# A minibinder against a response regulator receiver domain

Target, a response regulator receiver domain protein from Pseudomonadota: MGQAKNTILIVDDVELNRDVLSIMFSQRHEIEFAESGPEALDILRKKKEDICAILLDYVMPEMDGLTFLEEAIKEGLVESIPVFLITASLEHDVVHRAYSLGVADYIQRPISPYIAQRRIENIIDLFKTRAAYKKLLEINRTLLERLSEVDDSITDVRNP

Starting binder, 82 residues: MSKRERLRKENMALAKELIKKIKEKEDDGDLDDDEEYDLREARRVLLLYEYMLENFDDDEEPVEDLEFIRDELRRALRRLSR

Here is the predicted structure of the unmutated complex.
Amino acid sequence: MGQAKNTILIVDDVELNRDVLSIMFSQRHEIEFAESGPEALDILRKKKEDICAILLDYVMPEMDGLTFLEEAIKEGLVESIPVFLITASLEHDVVHRAYSLGVADYIQRPISPYIAQRRIENIIDLFKTRAAYKKLLEINRTLLERLSEVDDSITDVRNP
Amino acid sequence: MSKRERLRKENMALAKELIKKIKEKEDDGDLDDDEEYDLREARRVLLLYEYMLENFDDDEEPVEDLEFIRDELRRALRRLSR
Repeated sequence: MGQAKNTILIVDDVELNRDVLSIMFSQRHEIEFAESGPEALDILRKKKEDICAILLDYVMPEMDGLTFLEEAIKEGLVESIPVFLITASLEHDVVHRAYSLGVADYIQRPISPYIAQRRIENIIDLFKTRAAYKKLLEINRTLLERLSEVDDSITDVRNP
Repeated sequence: MSKRERLRKENMALAKELIKKIKEKEDDGDLDDDEEYDLREARRVLLLYEYMLENFDDDEEPVEDLEFIRDELRRALRRLSR
């Protein structure tokens, strides 16, 4: 994995919304667009390892953003990927459902580049730090398992 | 004149210059892939500039947003001038 997890996936059916968000992040990230939930699912199935964040519109034809998120979670496509809900509305039901699904944050329209960049980049950095820490813990666990295997080989003990 | 007023005036001038440069490049008609990418990004910068004008009152707009837009307008102009 060369430059792993540097792509932001923008899921929005409106071209203007995608373009505006794209320019906020394109200096630091590759940008991938999806115009619908089904398209976003297809992209994640192919390249989730490259995706460092999902910027997700709630209102979309056929499959709203939270229904997309439910399907992505069910398929294991967004583990370790922060999802940001972008909405014009703060309807209590929508916000509550978004949090129950584990969105990392929500951002109300209209979008300030300064606010969006700070909130989104900070959380991307947090997830990167968490991934690095998790990898360190796995290395440590693997080393302890190898030491245990050597000890068993020397002493021929099955149940220490 | 306030820092916000200076930035707004500068951004307007940069946007007008960028529109002019985009039209010149569109008329050229013989663009390589890098030039086409730069042109597309320049159009997106103008969309962001217009979006900010339409959606934020002068009092609401952070200075940092004006600075971000200025920097993106400048970058787009530099890329189209190469």

The site combined a helical face of the target, running from Leu16 to Gln27, with the Pro110–Ile111–Ser112 loop and the following helix, which carried Pro113, Tyr114 and Gln117. Phe33 contributed from a strand. The binder met this surface with helices 2 and 3 and the loop between them.

All structures and outcomes here were computational predictions, and none was checked by experiment. Each variant was compared with its parent, the best design at that point, and a replacement was kept only where stated.

## Contacts around the target's Pro110 and Pro113

M52L replaced a methionine in binder helix 2 that rested on the target's Pro113. Following M52L, the binder was predicted to bind about as strongly as before. Leucine kept the proline contact, suggesting that either nonpolar side chain could supply it.

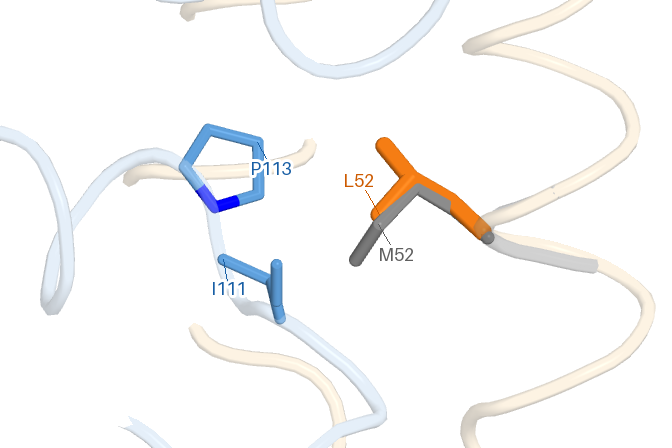
M52L near target Ile111 and Pro113, with the old side chain gray, the new one orange and target residues blue. Here and below, any dashes link polar atoms that lie close in one sampled model; a bond that most other predictions lack is treated as absent in the text.

F68L changed a helix 3 phenylalanine that touched the target's Ile23, Met24, Pro113 and Gln117. The model rated it likely detrimental to binding. Leucine reached only Pro113, and was probably too small to bridge the two target helices as the ring had.

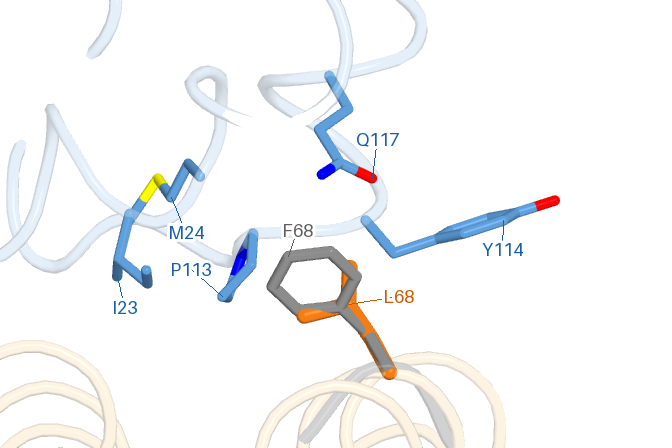
F68L with target Ile23, Met24, Pro113, Tyr114 and Gln117.

F56P replaced the binder's loop phenylalanine, which lay against target Pro110, Ile111 and Ser112. It appeared strongly detrimental to predicted binding. Proline made no lasting contact with the target. Losing the broad aromatic surface was a likely cause, and proline may also have constrained the loop.

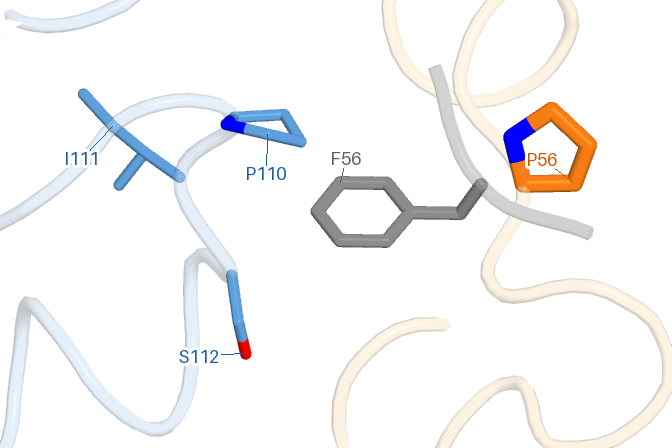
F56P with target Pro110, Ile111 and Ser112.

Y51W enlarged a helix 2 tyrosine that touched target Val20 and Pro110 and hydrogen-bonded to the backbone of Ile111. In the model, it left the binder worse at binding. Tryptophan touched Leu16, Val20, Met24, Pro110 and Ile111, but lacked the hydrogen bond. The binder's Leu47 also lost contact with target Asp19, and its Asp65 no longer nestled against Ser112. The extra bulk apparently could not make up for the lost bond and disturbed neighbors.

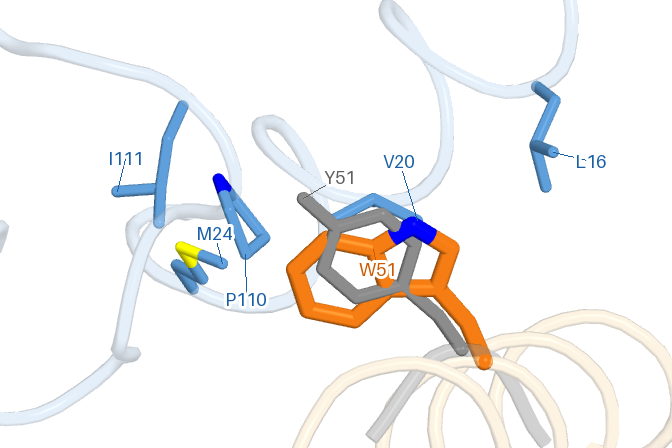
Y51W with target Leu16, Val20, Met24, Pro110 and Ile111.

## The binder's connecting loop and helix 2

P62S changed a loop proline that only grazed the target's Ser112. With P62S in place, the binder was predicted to outbind the parent. Serine had no persistent target contact, so the contacts did not explain the gain, though a more flexible loop may have settled more easily. This variant became the parent.

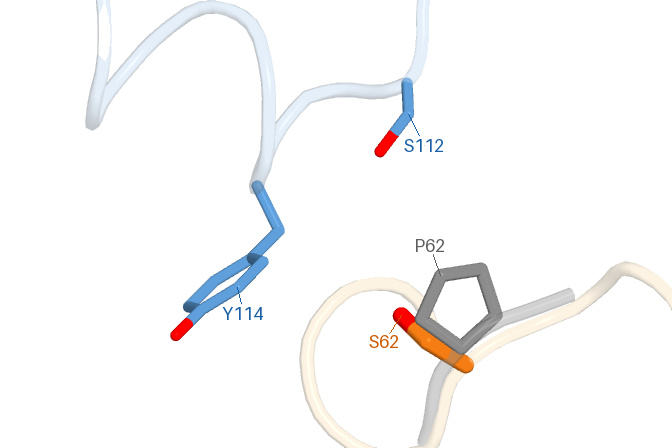
P62S with target Ser112 and Tyr114.

F56L put leucine in place of the ring lying along target Pro110, Ile111 and Ser112. Against the parent, it was predicted to make a much poorer binder. Leucine retained only Pro110, while the binder's Asp65 lost contact with target Pro113 and its Phe68 with Ile23. Nonpolar character alone seemed insufficient without the ring's size and flat shape.

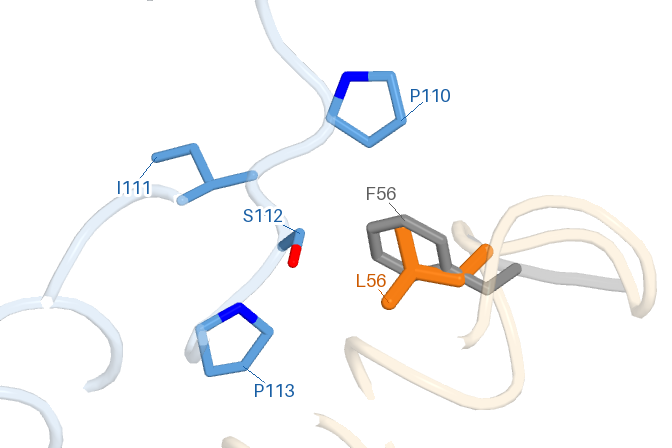
F56L with target Pro110, Ile111, Ser112 and Pro113.

Y51M replaced the tyrosine that met target Val20, Pro110 and the Ile111 backbone. Following Y51M, modelled binding was far weaker. Methionine merely brushed Val20, Met24 and Ile111. Binder Glu41 gained a hydrogen bond to target Ser26 and Leu48 reached Pro113, while Phe68 lost Ile23. These shifts apparently could not compensate for removing both ring and hydroxyl.

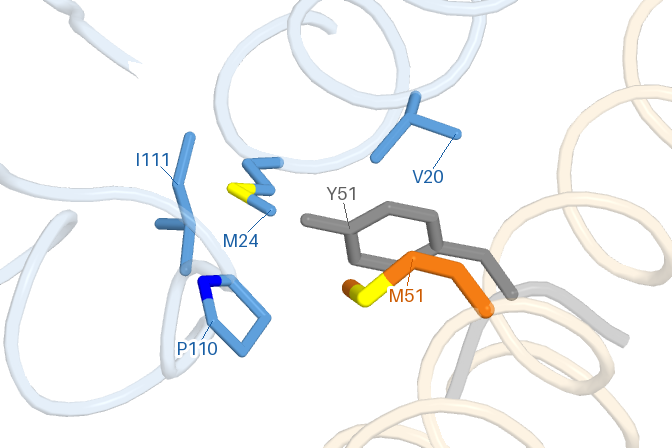
Y51M with target Val20, Met24, Pro110 and Ile111.

E41Q neutralized a helix 2 glutamate in faint contact with target Ile23 and Ser26. It was predicted to be beneficial for binding. Glutamine touched the same residues just as lightly, and binder Phe68 lost its Ile23 contact, so the contacts offered no explanation. Removing a negative charge from the acidic binder may have helped. This variant, carrying P62S+E41Q, became the parent.

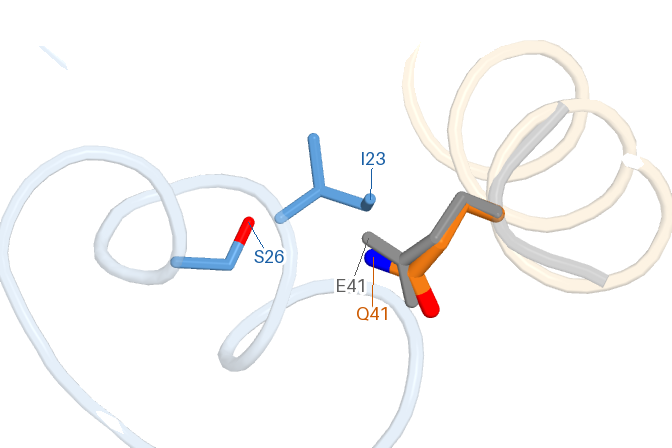
E41Q with target Ile23 and Ser26.

## Helix 3 and the end of helix 2

E64P replaced a glutamate at the start of binder helix 3 that leaned on target Tyr114. It appeared inconsequential for predicted binding. Proline kept the Tyr114 contact. The charge was apparently dispensable, and a helix's first turn often accommodates proline.

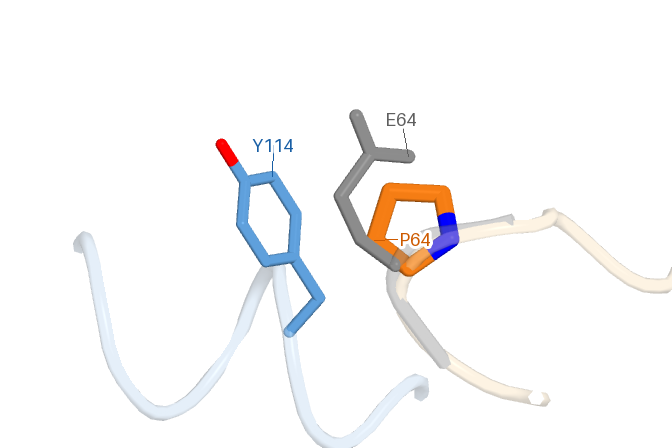
E64P with target Tyr114.

Y51F removed just the hydroxyl from the tyrosine that touched target Val20 and Pro110 and bonded to Ile111. In the model, this left the binder worse at binding. Phenylalanine touched all three residues but could not form the backbone hydrogen bond, and binder Asp65 lost its close fit against Ser112. This pointed to a role for the hydroxyl itself.

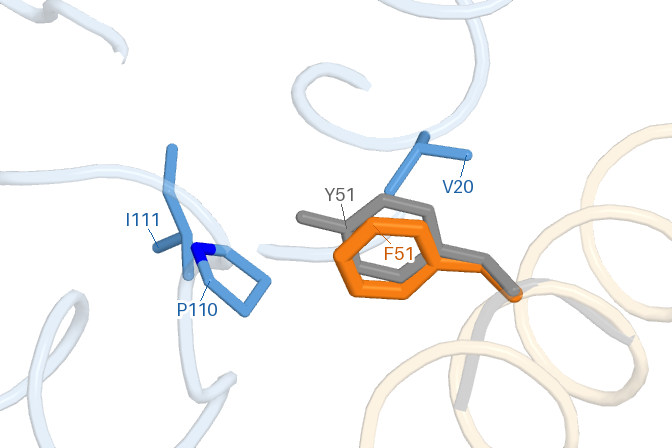
Y51F with target Val20, Pro110 and Ile111.

R75P changed a helix 3 arginine that, in this parent, lay against target Gln27 and hydrogen-bonded to it. With R75P in place, the binder was predicted to fall far short of the parent. Proline held no target contact. Lacking a backbone NH, it probably also disrupted the helix at this internal position, so the loss could not be assigned to the Gln27 contact alone.

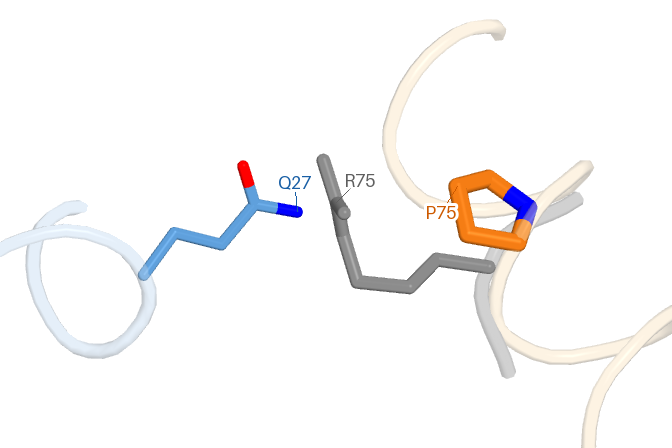
R75P with target Gln27.

## Along the target's Pro110–Tyr114 stretch

D65Y replaced a helix 3 aspartate that touched target Ser112 and Pro113 and hydrogen-bonded to both Ser112 and the Tyr114 backbone. Against the parent, it was predicted to give a much poorer binder. Tyrosine touched all three residues and still bonded to Ser112, but lost the backbone bond. Aspartate's short carboxylate had probably capped the start of the target helix, where exposed NH groups favor a negative charge, and a bulky neutral ring could not do the same.

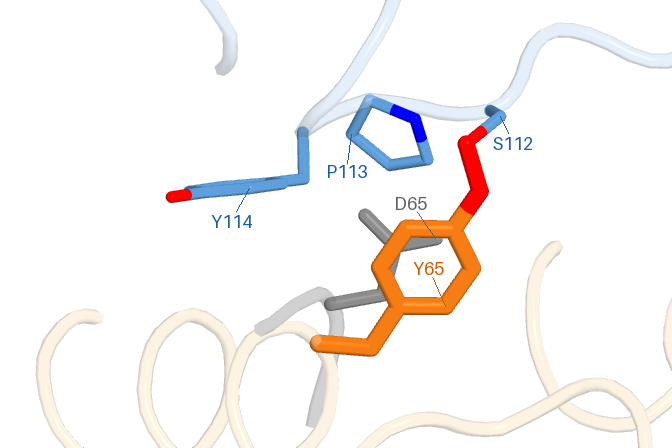
D65Y with target Ser112, Pro113 and Tyr114.

D65E added one methylene to the aspartate that bonded to target Ser112 and the Tyr114 backbone. Following D65E, the binder was predicted to bind more weakly. Glutamate touched Ser112, Pro113 and Tyr114 and bonded to the backbones of Tyr114 and Ile115, but lost the Ser112 hydrogen bond. Elsewhere, binder Gln41 gained contact with target Ile23 and a hydrogen bond to Ser26, Phe68 traded Met24 for Tyr114, and Glu72 lost Ile23. Keeping the charge may have limited the damage, but the longer side chain seemed to shift the fit.

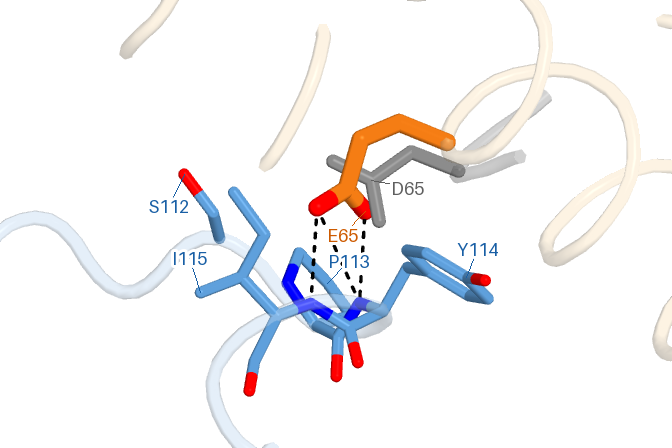
D65E with target Ser112, Pro113, Tyr114 and Ile115.

Y51Q put a flexible amide in place of the tyrosine spanning target Val20, Pro110 and Ile111. The model judged it likely detrimental to binding. Glutamine only skimmed Leu16 and Val20 and made no bond to Ile111. A polar group apparently needed the ring's reach and rigidity to engage that backbone.

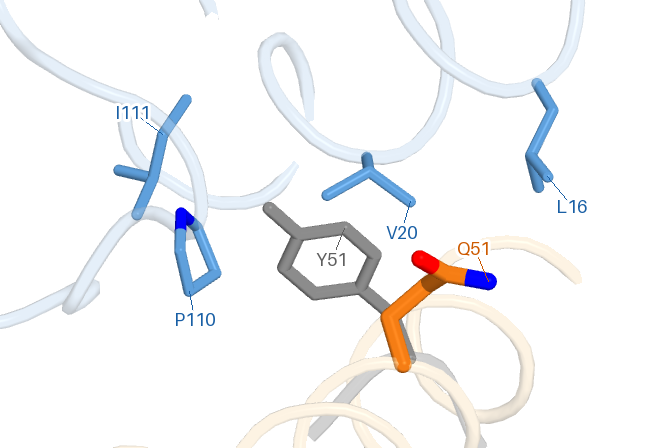
Y51Q with target Leu16, Val20, Pro110 and Ile111.

F56E introduced a charge where the loop phenylalanine covered target Pro110, Ile111 and Ser112. It appeared detrimental to predicted binding. Glutamate formed no stable target contact, again consistent with a need for the ring. The contacts did not explain why the loss was smaller than with leucine or proline.

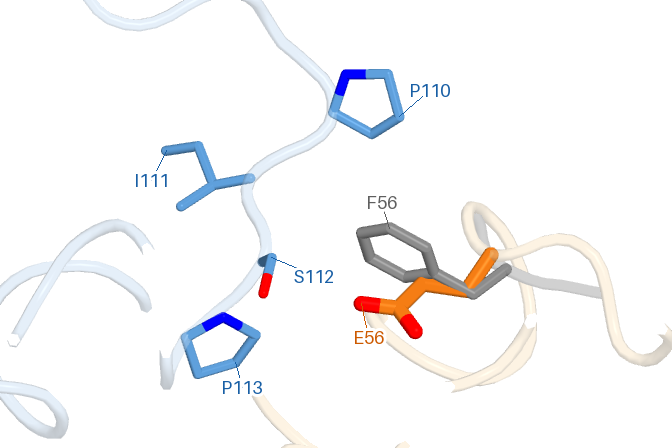
F56E with target Pro110, Ile111, Ser112 and Pro113.

Y51H substituted a smaller polar ring for the tyrosine that touched target Val20 and Pro110 and bonded to Ile111. In the model, it left the binder worse at binding. Histidine kept only Val20, and binder Glu72 lost contact with target Ile23. The imidazole was probably too short to reach the Ile111 backbone.

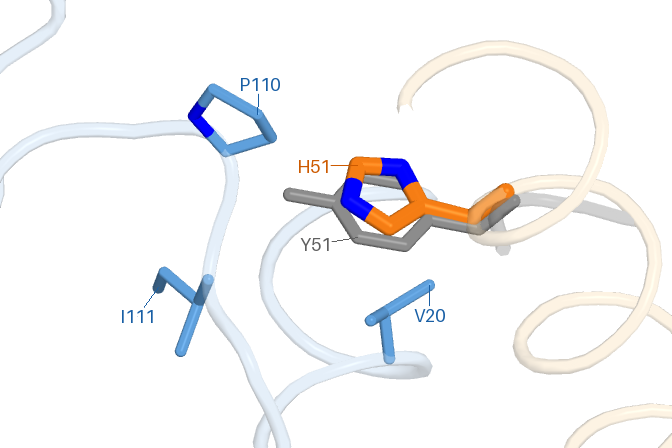
Y51H with target Val20, Pro110 and Ile111.

## The complex and the target's preferences

The best design carried E41Q+P62S. It was predicted to bind better than the starting binder, and its interface was modelled with confidence.

Final binder: MSKRERLRKENMALAKELIKKIKEKEDDGDLDDDEEYDLRQARRVLLLYEYMLENFDDDEESVEDLEFIRDELRRALRRLSR

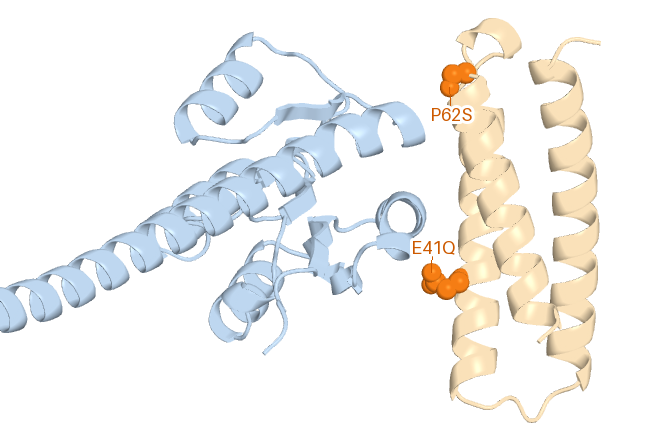
The final complex, with the target pale blue, the binder pale orange and the side chains that differ from the start as orange spheres.

The predictions favored three precisely fitted binder residues along the target's Pro110–Tyr114 stretch. Position 51 preferred tyrosine, with its ring against Val20 and Pro110 and its hydroxyl able to reach the Ile111 backbone. Position 56 preferred phenylalanine across Pro110, Ile111 and Ser112. Position 65 preferred a short acid, aspartate, bonding to both Ser112 and the Tyr114 backbone. Nearby, binder Phe68 was favored over the smaller leucine for bridging Met24 to Pro113 and Gln117.

On the target's helical face, binder Arg44 formed a salt bridge with Asp19, and Val45, Leu47 and Leu48 covered Leu16 and Ile23, though none was varied. Binder position 52 tolerated leucine and position 64 proline. Both predicted gains came at the margins, from neutral polar side chains at 41 and 62.

The predictions argued against shrinking or swapping the aromatic residues, lengthening Asp65, or placing proline within helix 3 at Arg75. Touching more target residues did not improve predicted binding when it cost a well-placed hydrogen bond.